Biochemist: A phenylalanine sits exposed on the β-sheet of our target, flanked by other aromatic rings and surrounded by lysines and arginines. The protein is an RRM domain-containing protein from Pentapetalae, and the binder is a nanobody, numbered sequentially along its chain.

The target sequence is: MTNSSVYVGNLHEGVNNRVLYDILIQAGYVIDLYIPYDMETNKHKGFAFVKYETKEIADYAVKLFSDIVILYEKTLKFAISRPMTTPNIPSRPSSNRRVYGK

The starting nanobody is: QVQLVESGGGVVQPGRSLRLSCAASGSISSFQVLGWYRQAPGKQRELVASILTRADITNYADSVKGRFTISRDNSKNTMYLQMNSLKPEDTAVYYCYAFGLSGSRDTFSDGTDYWGQGTQVTVSS

In silico complex, binder last:
Amino acid sequence: MTNSSVYVGNLHEGVNNRVLYDILIQAGYVIDLYIPYDMETNKHKGFAFVKYETKEIADYAVKLFSDIVILYEKTLKFAISRPMTTPNIPSRPSSNRRVYGK
Amino acid sequence: QVQLVESGGGVVQPGRSLRLSCAASGSISSFQVLGWYRQAPGKQRELVASILTRADITNYADSVKGRFTISRDNSKNTMYLQMNSLKPEDTAVYYCYAFGLSGSRDTFSDGTDYWGQGTQVTVSS
Repeated sequence: MTNSSVYVGNLHEGVNNRVLYDILIQAGYVIDLYIPYDMETNKHKGFAFVKYETKEIADYAVKLFSDIVILYEKTLKFAISRPMTTPNIPSRPSSNRRVYGK
Repeated sequence: QVQLVESGGGVVQPGRSLRLSCAASGSISSFQVLGWYRQAPGKQRELVASILTRADITNYADSVKGRFTISRDNSKNTMYLQMNSLKPEDTAVYYCYAFGLSGSRDTFSDGTDYWGQGTQVTVSS
């Protein structure tokens, strides 16, 4: 599997998984969408990561969305991102993936 | 485990500058996002600035945009926050922050937050 992950930044606090997903699928099939949340404040951290099916779709998404997607008067920022390859295994989760309804 | 240690805080007059440093015990290039948060007394901590390590894409809180600059030096394993034109409203404990995300070929694993212990910045006349 090639590098098919995209960073999405400059997210207003009102942006959630549903809103992002509905935009992101316009470039191609989304395998996973991860928005880190700060559980003490109950707010996301202003960025997200999306994994597309292929690197080609990820490249297309960055080109398609960059500088044109505006939510809550903030222009979203997109860039190819590679998964962390460090050998460190978290001793505990400190950035919880938001899970709603399930 | 990764340790983050801030330095550079202090007491300054309004309009002056400070530069905060955050030294990491591990390679900062291993994290996806680096950043600075701050917490004033009686308030929730808030994002001040962030940077995507692989593309140097930065984001700033509206209250600091144009005055603060986040940067990093991978060779020194250190990130910085240059704070210009400081205001009393900038008084807070400043925390450096790092986020690491890993995953399989099919899905992301849970990410990990790393926090420094904080450095006090006080802006008063």

How do they meet?

Structural biologist: That phenylalanine is the target's F49, and its aromatic neighbours are Y7, Y34 and F47. The nanobody's CDR3 covers Y34, F47 and F49, CDR1 also touches both phenylalanines, and CDR2 lies by Y7 and K77. Every structure here, and every gain, loss or tie, is a computational estimate rather than a measurement. Each trial is compared with the parent sequence, the best design up to that point.

Biochemist: The first trial makes two mutations in CDR3, L to Y at position 101 and D to L at position 113. What happens?

Structural biologist: Computed binding goes down sharply, so the parent stays. L101 lies against the target's Y34 and F49, and D113 forms a salt bridge with its K45. The mutant cannot be placed reliably on the target, and neither mutation can be blamed alone.

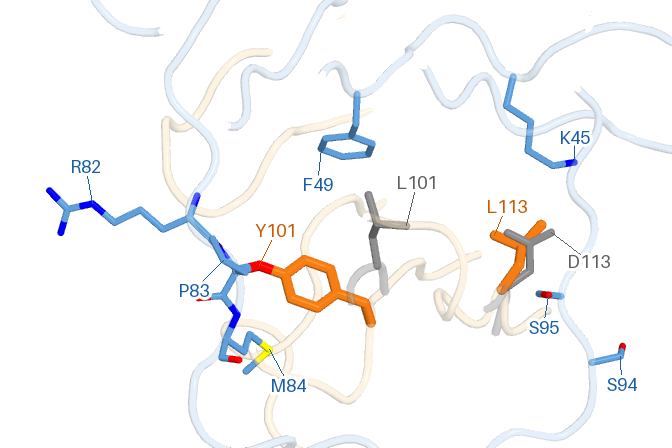
L to Y at position 101 and D to L at position 113 near target K45, F49 and M84, with old side chains gray, new ones orange and target residues blue. Dashes in these pictures mark polar contacts in a single prediction; the discussion ignores those that don't recur across predictions.

Biochemist: What about I to Y at position 57, in CDR2?

Structural biologist: It is predicted to weaken binding and is dropped. The tyrosine keeps isoleucine's contact with target K77 and adds F78, but the binder loses hydrogen bonds from N59 to K77 and from L101's backbone to M84. The larger ring may nudge the nanobody out of register.

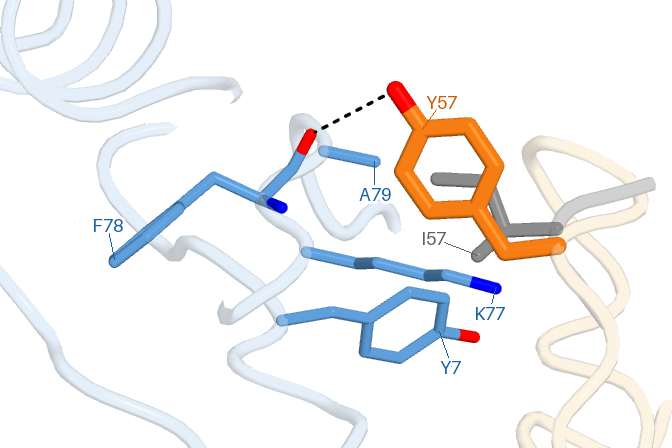
I to Y at position 57, with target Y7, K77 and F78.

Biochemist: And N to F at position 59, in the same loop?

Structural biologist: That scores far below the parent and is discarded. The asparagine hydrogen-bonds to target Y7 and K77 and rests against N10. A phenylalanine side chain cannot make those bonds, which may be why no dependable binding arrangement emerges.

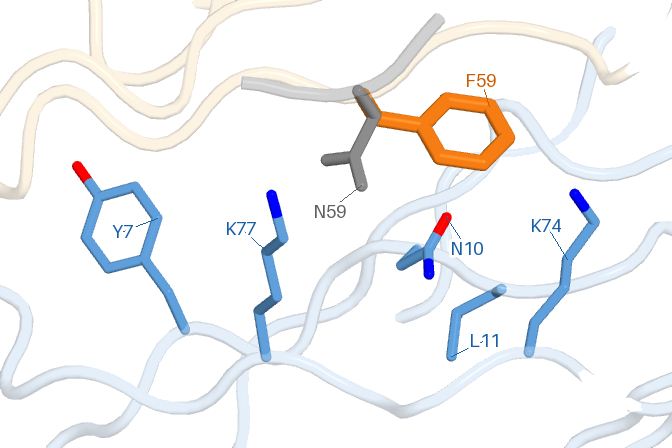
N to F at position 59, with target Y7, N10 and K77.

Biochemist: How does CDR3 take R to G at position 105 with D to P at position 110?

Structural biologist: The pair is predicted to improve binding and enters the parent sequence. R105 leans on target M1, whereas the glycine's backbone hydrogen-bonds to K51. Position 110 only grazes target Y34, before and after. Glycine permits unusual backbone angles and proline restricts them, so the loop may settle better, but their contributions cannot be separated.

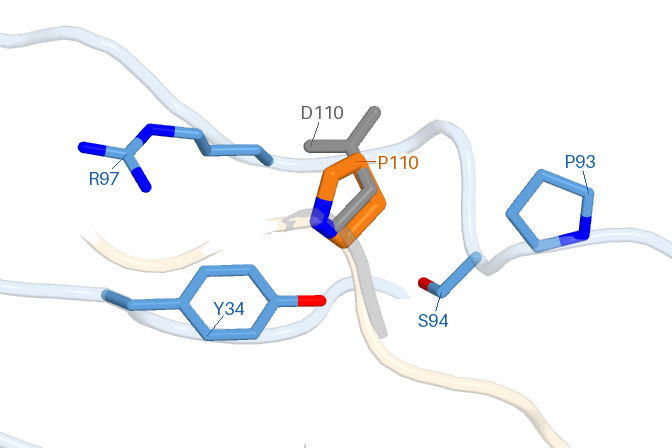
D to P at position 110, with target Y34, P93 and R97.

Biochemist: What does F to I at position 99 do, also in CDR3?

Structural biologist: Computed binding goes down, and the phenylalanine stays. Its ring spans target Y34, P36, F47 and F49. Isoleucine keeps P36 and F47 and picks up K45, but loses Y34 and F49, suggesting that this aromatic patch needs a broad, flat partner.

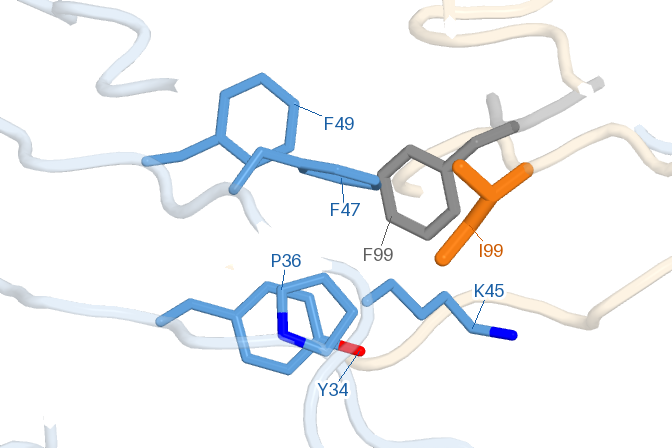
F to I at position 99, with target Y34, P36, F47 and F49.

Biochemist: And T to S at position 58, in CDR2?

Structural biologist: It scores about level with the parent, which is retained. Both residues hydrogen-bond to target K77 through their backbone, so threonine's extra methyl group seems to matter little.

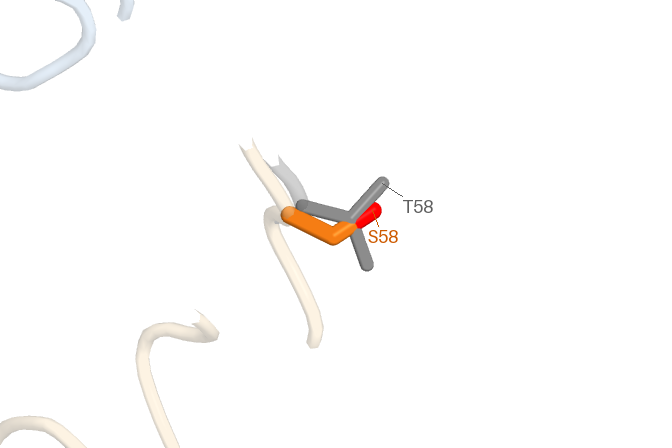
T to S at position 58, with no target residue near enough to be drawn.

Biochemist: Suppose L to Y at position 101 comes with P to L at position 110?

Structural biologist: Together they are predicted to impair binding, and neither is kept. The tyrosine retains target F49, P83 and the backbone bond to M84, and gains R82 and a hydrogen bond to S81, but leaves Y34. L110 reaches target P93. Losing either the Y34 contact or proline's rigidity could be the cost.

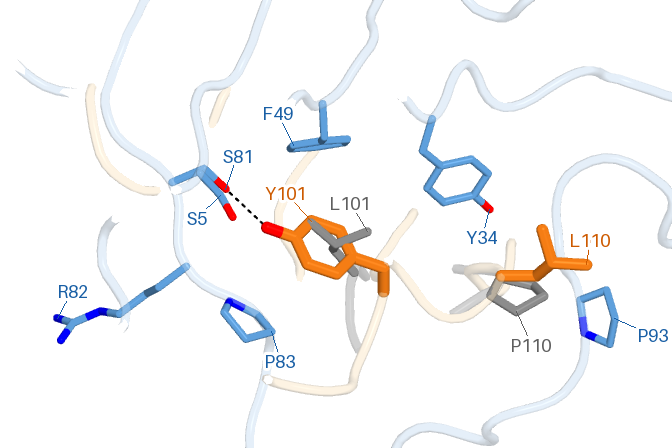
L to Y at position 101 and P to L at position 110, with target Y34, F49, S81 and P93.

Biochemist: In CDR1, what comes of V to Y at position 33?

Structural biologist: Computed binding falls steeply, so valine remains. Both side chains touch target Y7 and F47. Some contacts appear elsewhere, but CDR3 loses G105's bond to target K51 and the hold of T107 and F108 on D32. The extra bulk probably shifts the binder on the sheet.

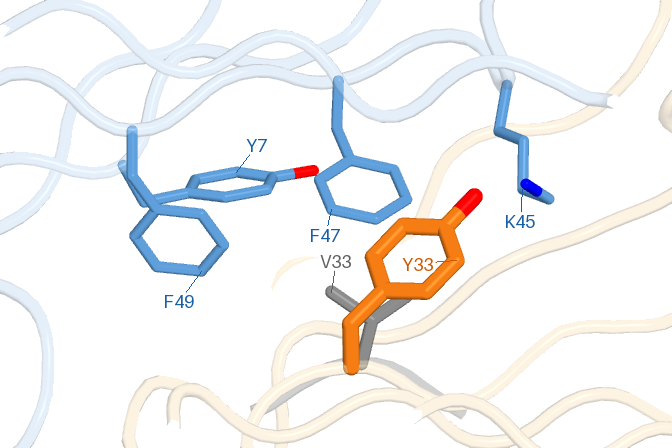
V to Y at position 33, with target Y7, F47 and F49.

Biochemist: What about D to E at position 113, in CDR3?

Structural biologist: It scores below the parent and is set aside. Glutamate preserves the salt bridge to target K45 and adds hydrogen bonds to S94 and N96, so the contacts do not explain the decline.

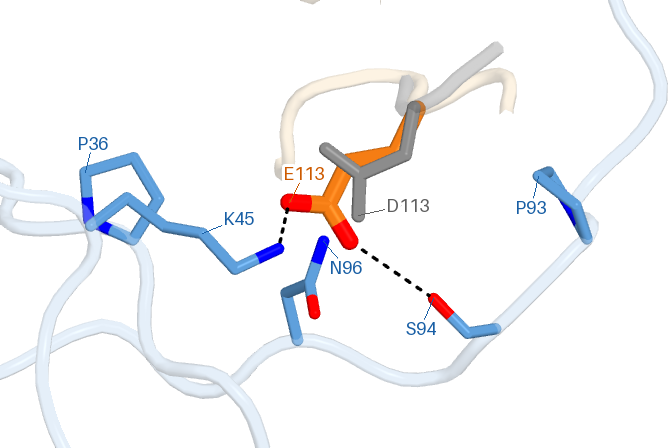
D to E at position 113, with target K45, S94 and N96.

Biochemist: And D to G at position 106, in that loop?

Structural biologist: Computed binding is about unchanged, and the parent stands. The aspartate only brushes the target around I31, D32 and K51. Glycine makes a backbone hydrogen bond to K51, with no evident net benefit.

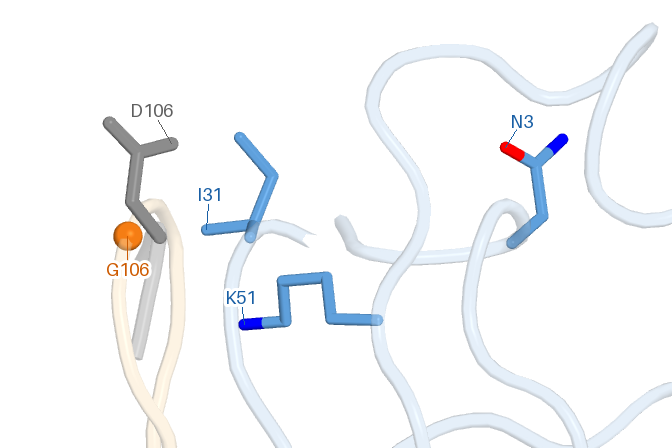
D to G at position 106, with target N3, I31 and K51.

Biochemist: Back in CDR2, how does R to Q at position 54 fare?

Structural biologist: It is predicted to strengthen binding and is carried forward. The arginine puts a positive charge beside the target's R82. Neutral glutamine instead hydrogen-bonds to S81 and the backbone of R82, and touches M84. The binder's D113 also gains bonds to target R92 and S94. Replacing repulsion with hydrogen bonding is the likely reason.

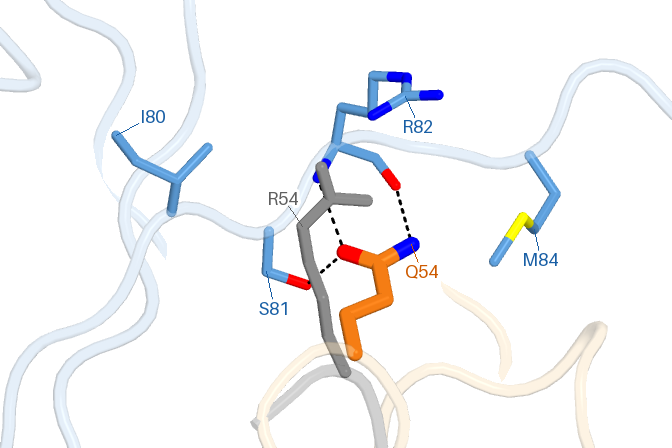
R to Q at position 54, with target S81, R82 and M84.

Biochemist: Next is D to T at position 106 with T to I at position 107, both in CDR3.

Structural biologist: They leave computed binding roughly where it is, and are not adopted. Position 106 still hardly meets the target, and isoleucine rests on target D32 as threonine does. Backbone bonds to target R92 and S94 disappear without an obvious penalty.

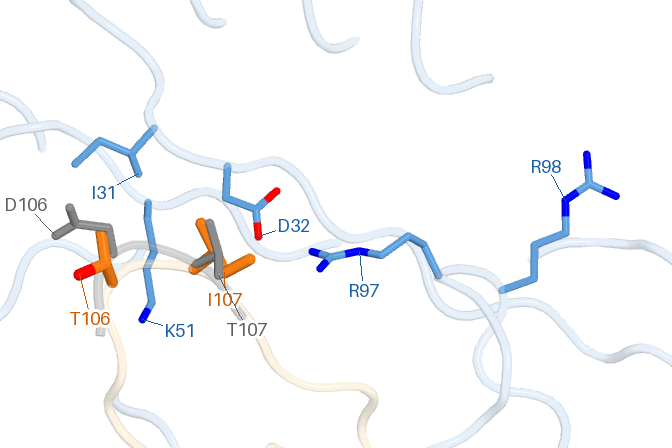
D to T at position 106 and T to I at position 107, with target I31, D32 and K51.

Biochemist: What happens with L to T at position 52, in CDR2?

Structural biologist: It scores much the same as the parent, which stays. Threonine touches target Y7 just as leucine does, and the binder's I57 gains contact with Y7 and A79, perhaps making up for the smaller side chain.

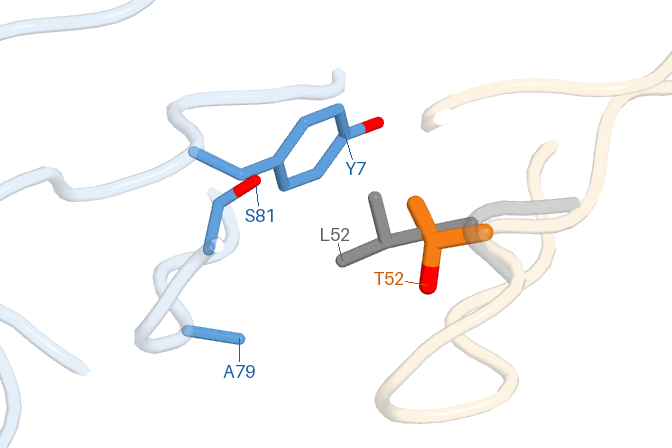
L to T at position 52, with target Y7, A79 and S81.

Biochemist: And V to I at position 33, in CDR1, with L to F at position 101, in CDR3?

Structural biologist: That combination is predicted to weaken binding and is left behind. I33 adds target F49 to Y7 and F47, while F101 keeps F49 but loses Y34 and P83. Tyrosine at 101 also gives up Y34, hinting that leucine fits better, though position 101 never changes alone in these trials.

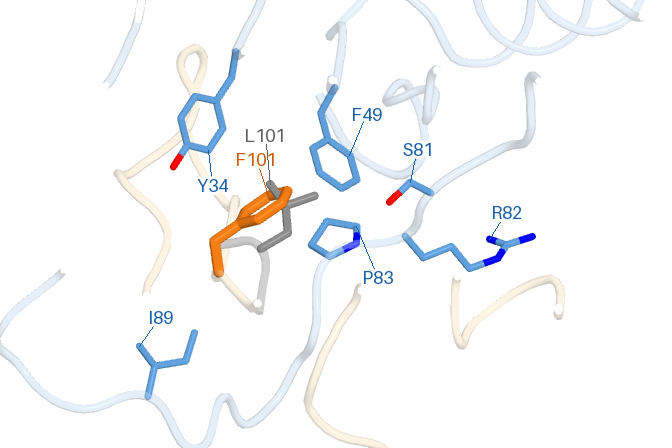
L to F at position 101, with target Y34, F49 and P83.

Biochemist: What about L to F at position 52?

Structural biologist: Computed binding goes up, and this becomes the parent sequence. Leucine reaches only target Y7, whereas phenylalanine extends to F49, A79 and S81, although the binder's Q54 lets go of S81. The ring appears to fill space over the sheet that leucine and threonine both leave open.

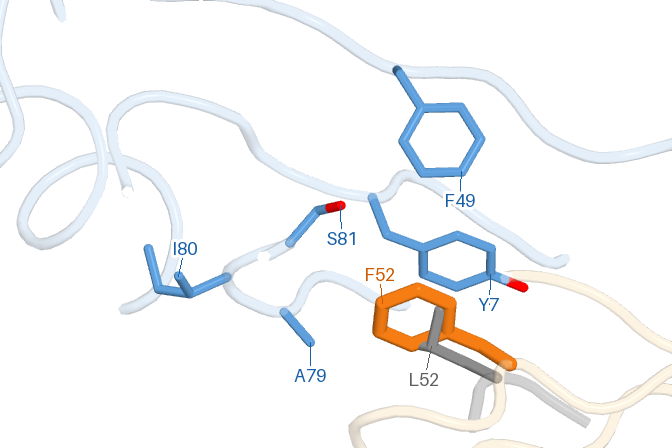
L to F at position 52, with target Y7, F49, A79 and S81.

Biochemist: How about G to V at position 100, in CDR3?

Structural biologist: The predicted effect on binding is neutral, so glycine stays. It has no consistent target contact, while valine reaches M84. However, the binder's Q32 loses target F49 and its F99 loses Y34, which may cancel the gain.

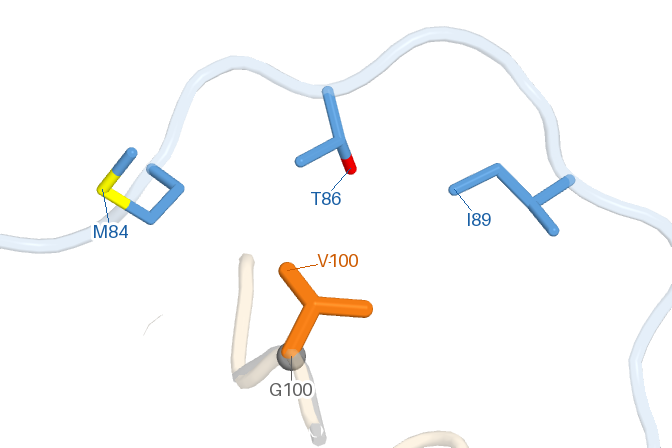
G to V at position 100, with target M84, T86 and I89.

Biochemist: What of I to F at position 57, in CDR2, with F to W at position 108, in CDR3?

Structural biologist: They are predicted to impair binding severely, and the parent is kept. F57 adds target F78 and A79 to Y7 and K77. F108 nestles among target S5, D32, Y34, F49, V50 and K51; tryptophan keeps most of these and adds L33, but loses S5 and trades the backbone bond to D32 for one to R98. Either larger side chain could be straining the fit.

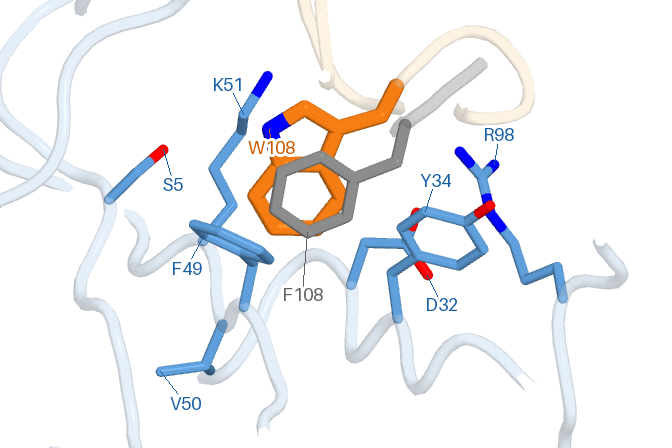
F to W at position 108, with target S5, D32, Y34, F49 and K51.

Biochemist: And S to T at position 109, in CDR3?

Structural biologist: Computed binding holds about steady, and serine is retained. Either residue merely skims target Y34, so the added methyl group has little to act on.

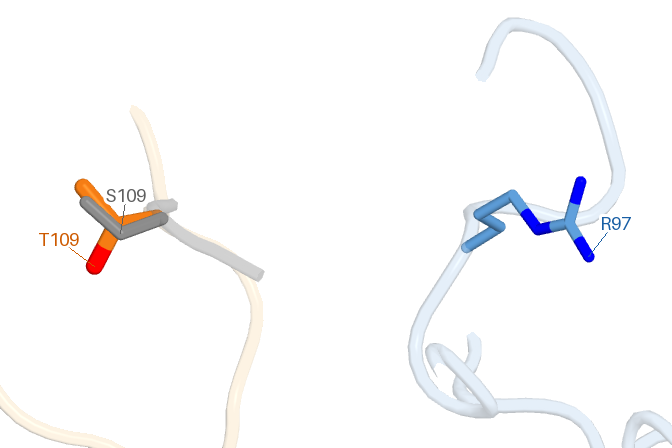
S to T at position 109, with target R97.

Biochemist: What follows from S to N at position 30, in CDR1, with I to W at position 57?

Structural biologist: The pair scores far below the parent and is dropped. Position 30 stays at the fringe of target M84 and T85, and tryptophan touches Y7 and K77 just as isoleucine does. The contacts offer no explanation, but every trial with a ring at 57 lowers computed binding, which makes tryptophan the likelier cause.

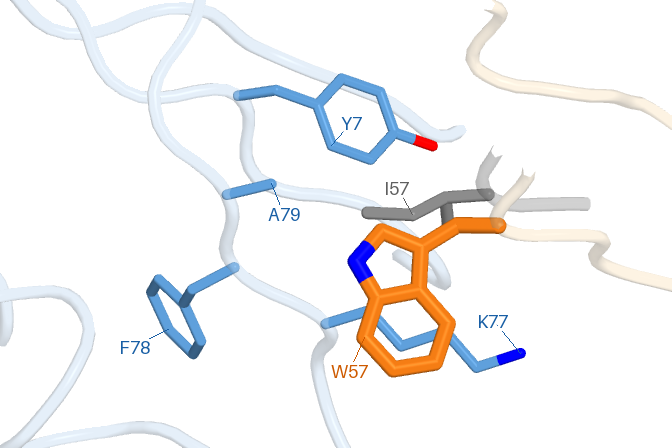
I to W at position 57, with target Y7, K77, F78 and A79.

Biochemist: Which design comes out best overall?

Structural biologist: The one carrying L to F at position 52, R to Q at position 54, R to G at position 105 and D to P at position 110. It scores far above the starting nanobody, and its interface is predicted with confidence.

Its sequence is: QVQLVESGGGVVQPGRSLRLSCAASGSISSFQVLGWYRQAPGKQRELVASIFTQADITNYADSVKGRFTISRDNSKNTMYLQMNSLKPEDTAVYYCYAFGLSGSGDTFSPGTDYWGQGTQVTVSS

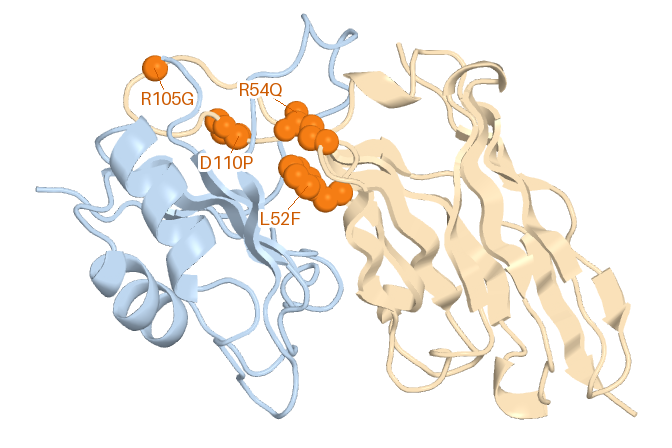
The whole final complex, with the target pale blue, the binder pale orange and side chains that differ from the start as orange spheres.

Biochemist: So what does this target want from a binder?

Structural biologist: The predictions favor covering its aromatic sheet with phenylalanines at binder positions 52, 99 and 108, all converging on target F49, with leucine beside them at 101. Around that core they favor polar partners: N59 bonding to target Y7 and K77, a neutral glutamine at 54 beside target R82, and aspartate rather than glutamate at 113 for target K45. In CDR3, glycine at 105 and proline at 110 are favored as a pair, while positions 58, 106 and 109 tolerate the changes tried.

They argue against a positive charge facing R82, against giving up the ring at 99 or the hydrogen bonds at 59, and against aromatic bulk at 33 or 57, where compact valine and isoleucine do better. A larger side chain seems to pay only where there is room for it without disturbing the contacts that anchor the loops.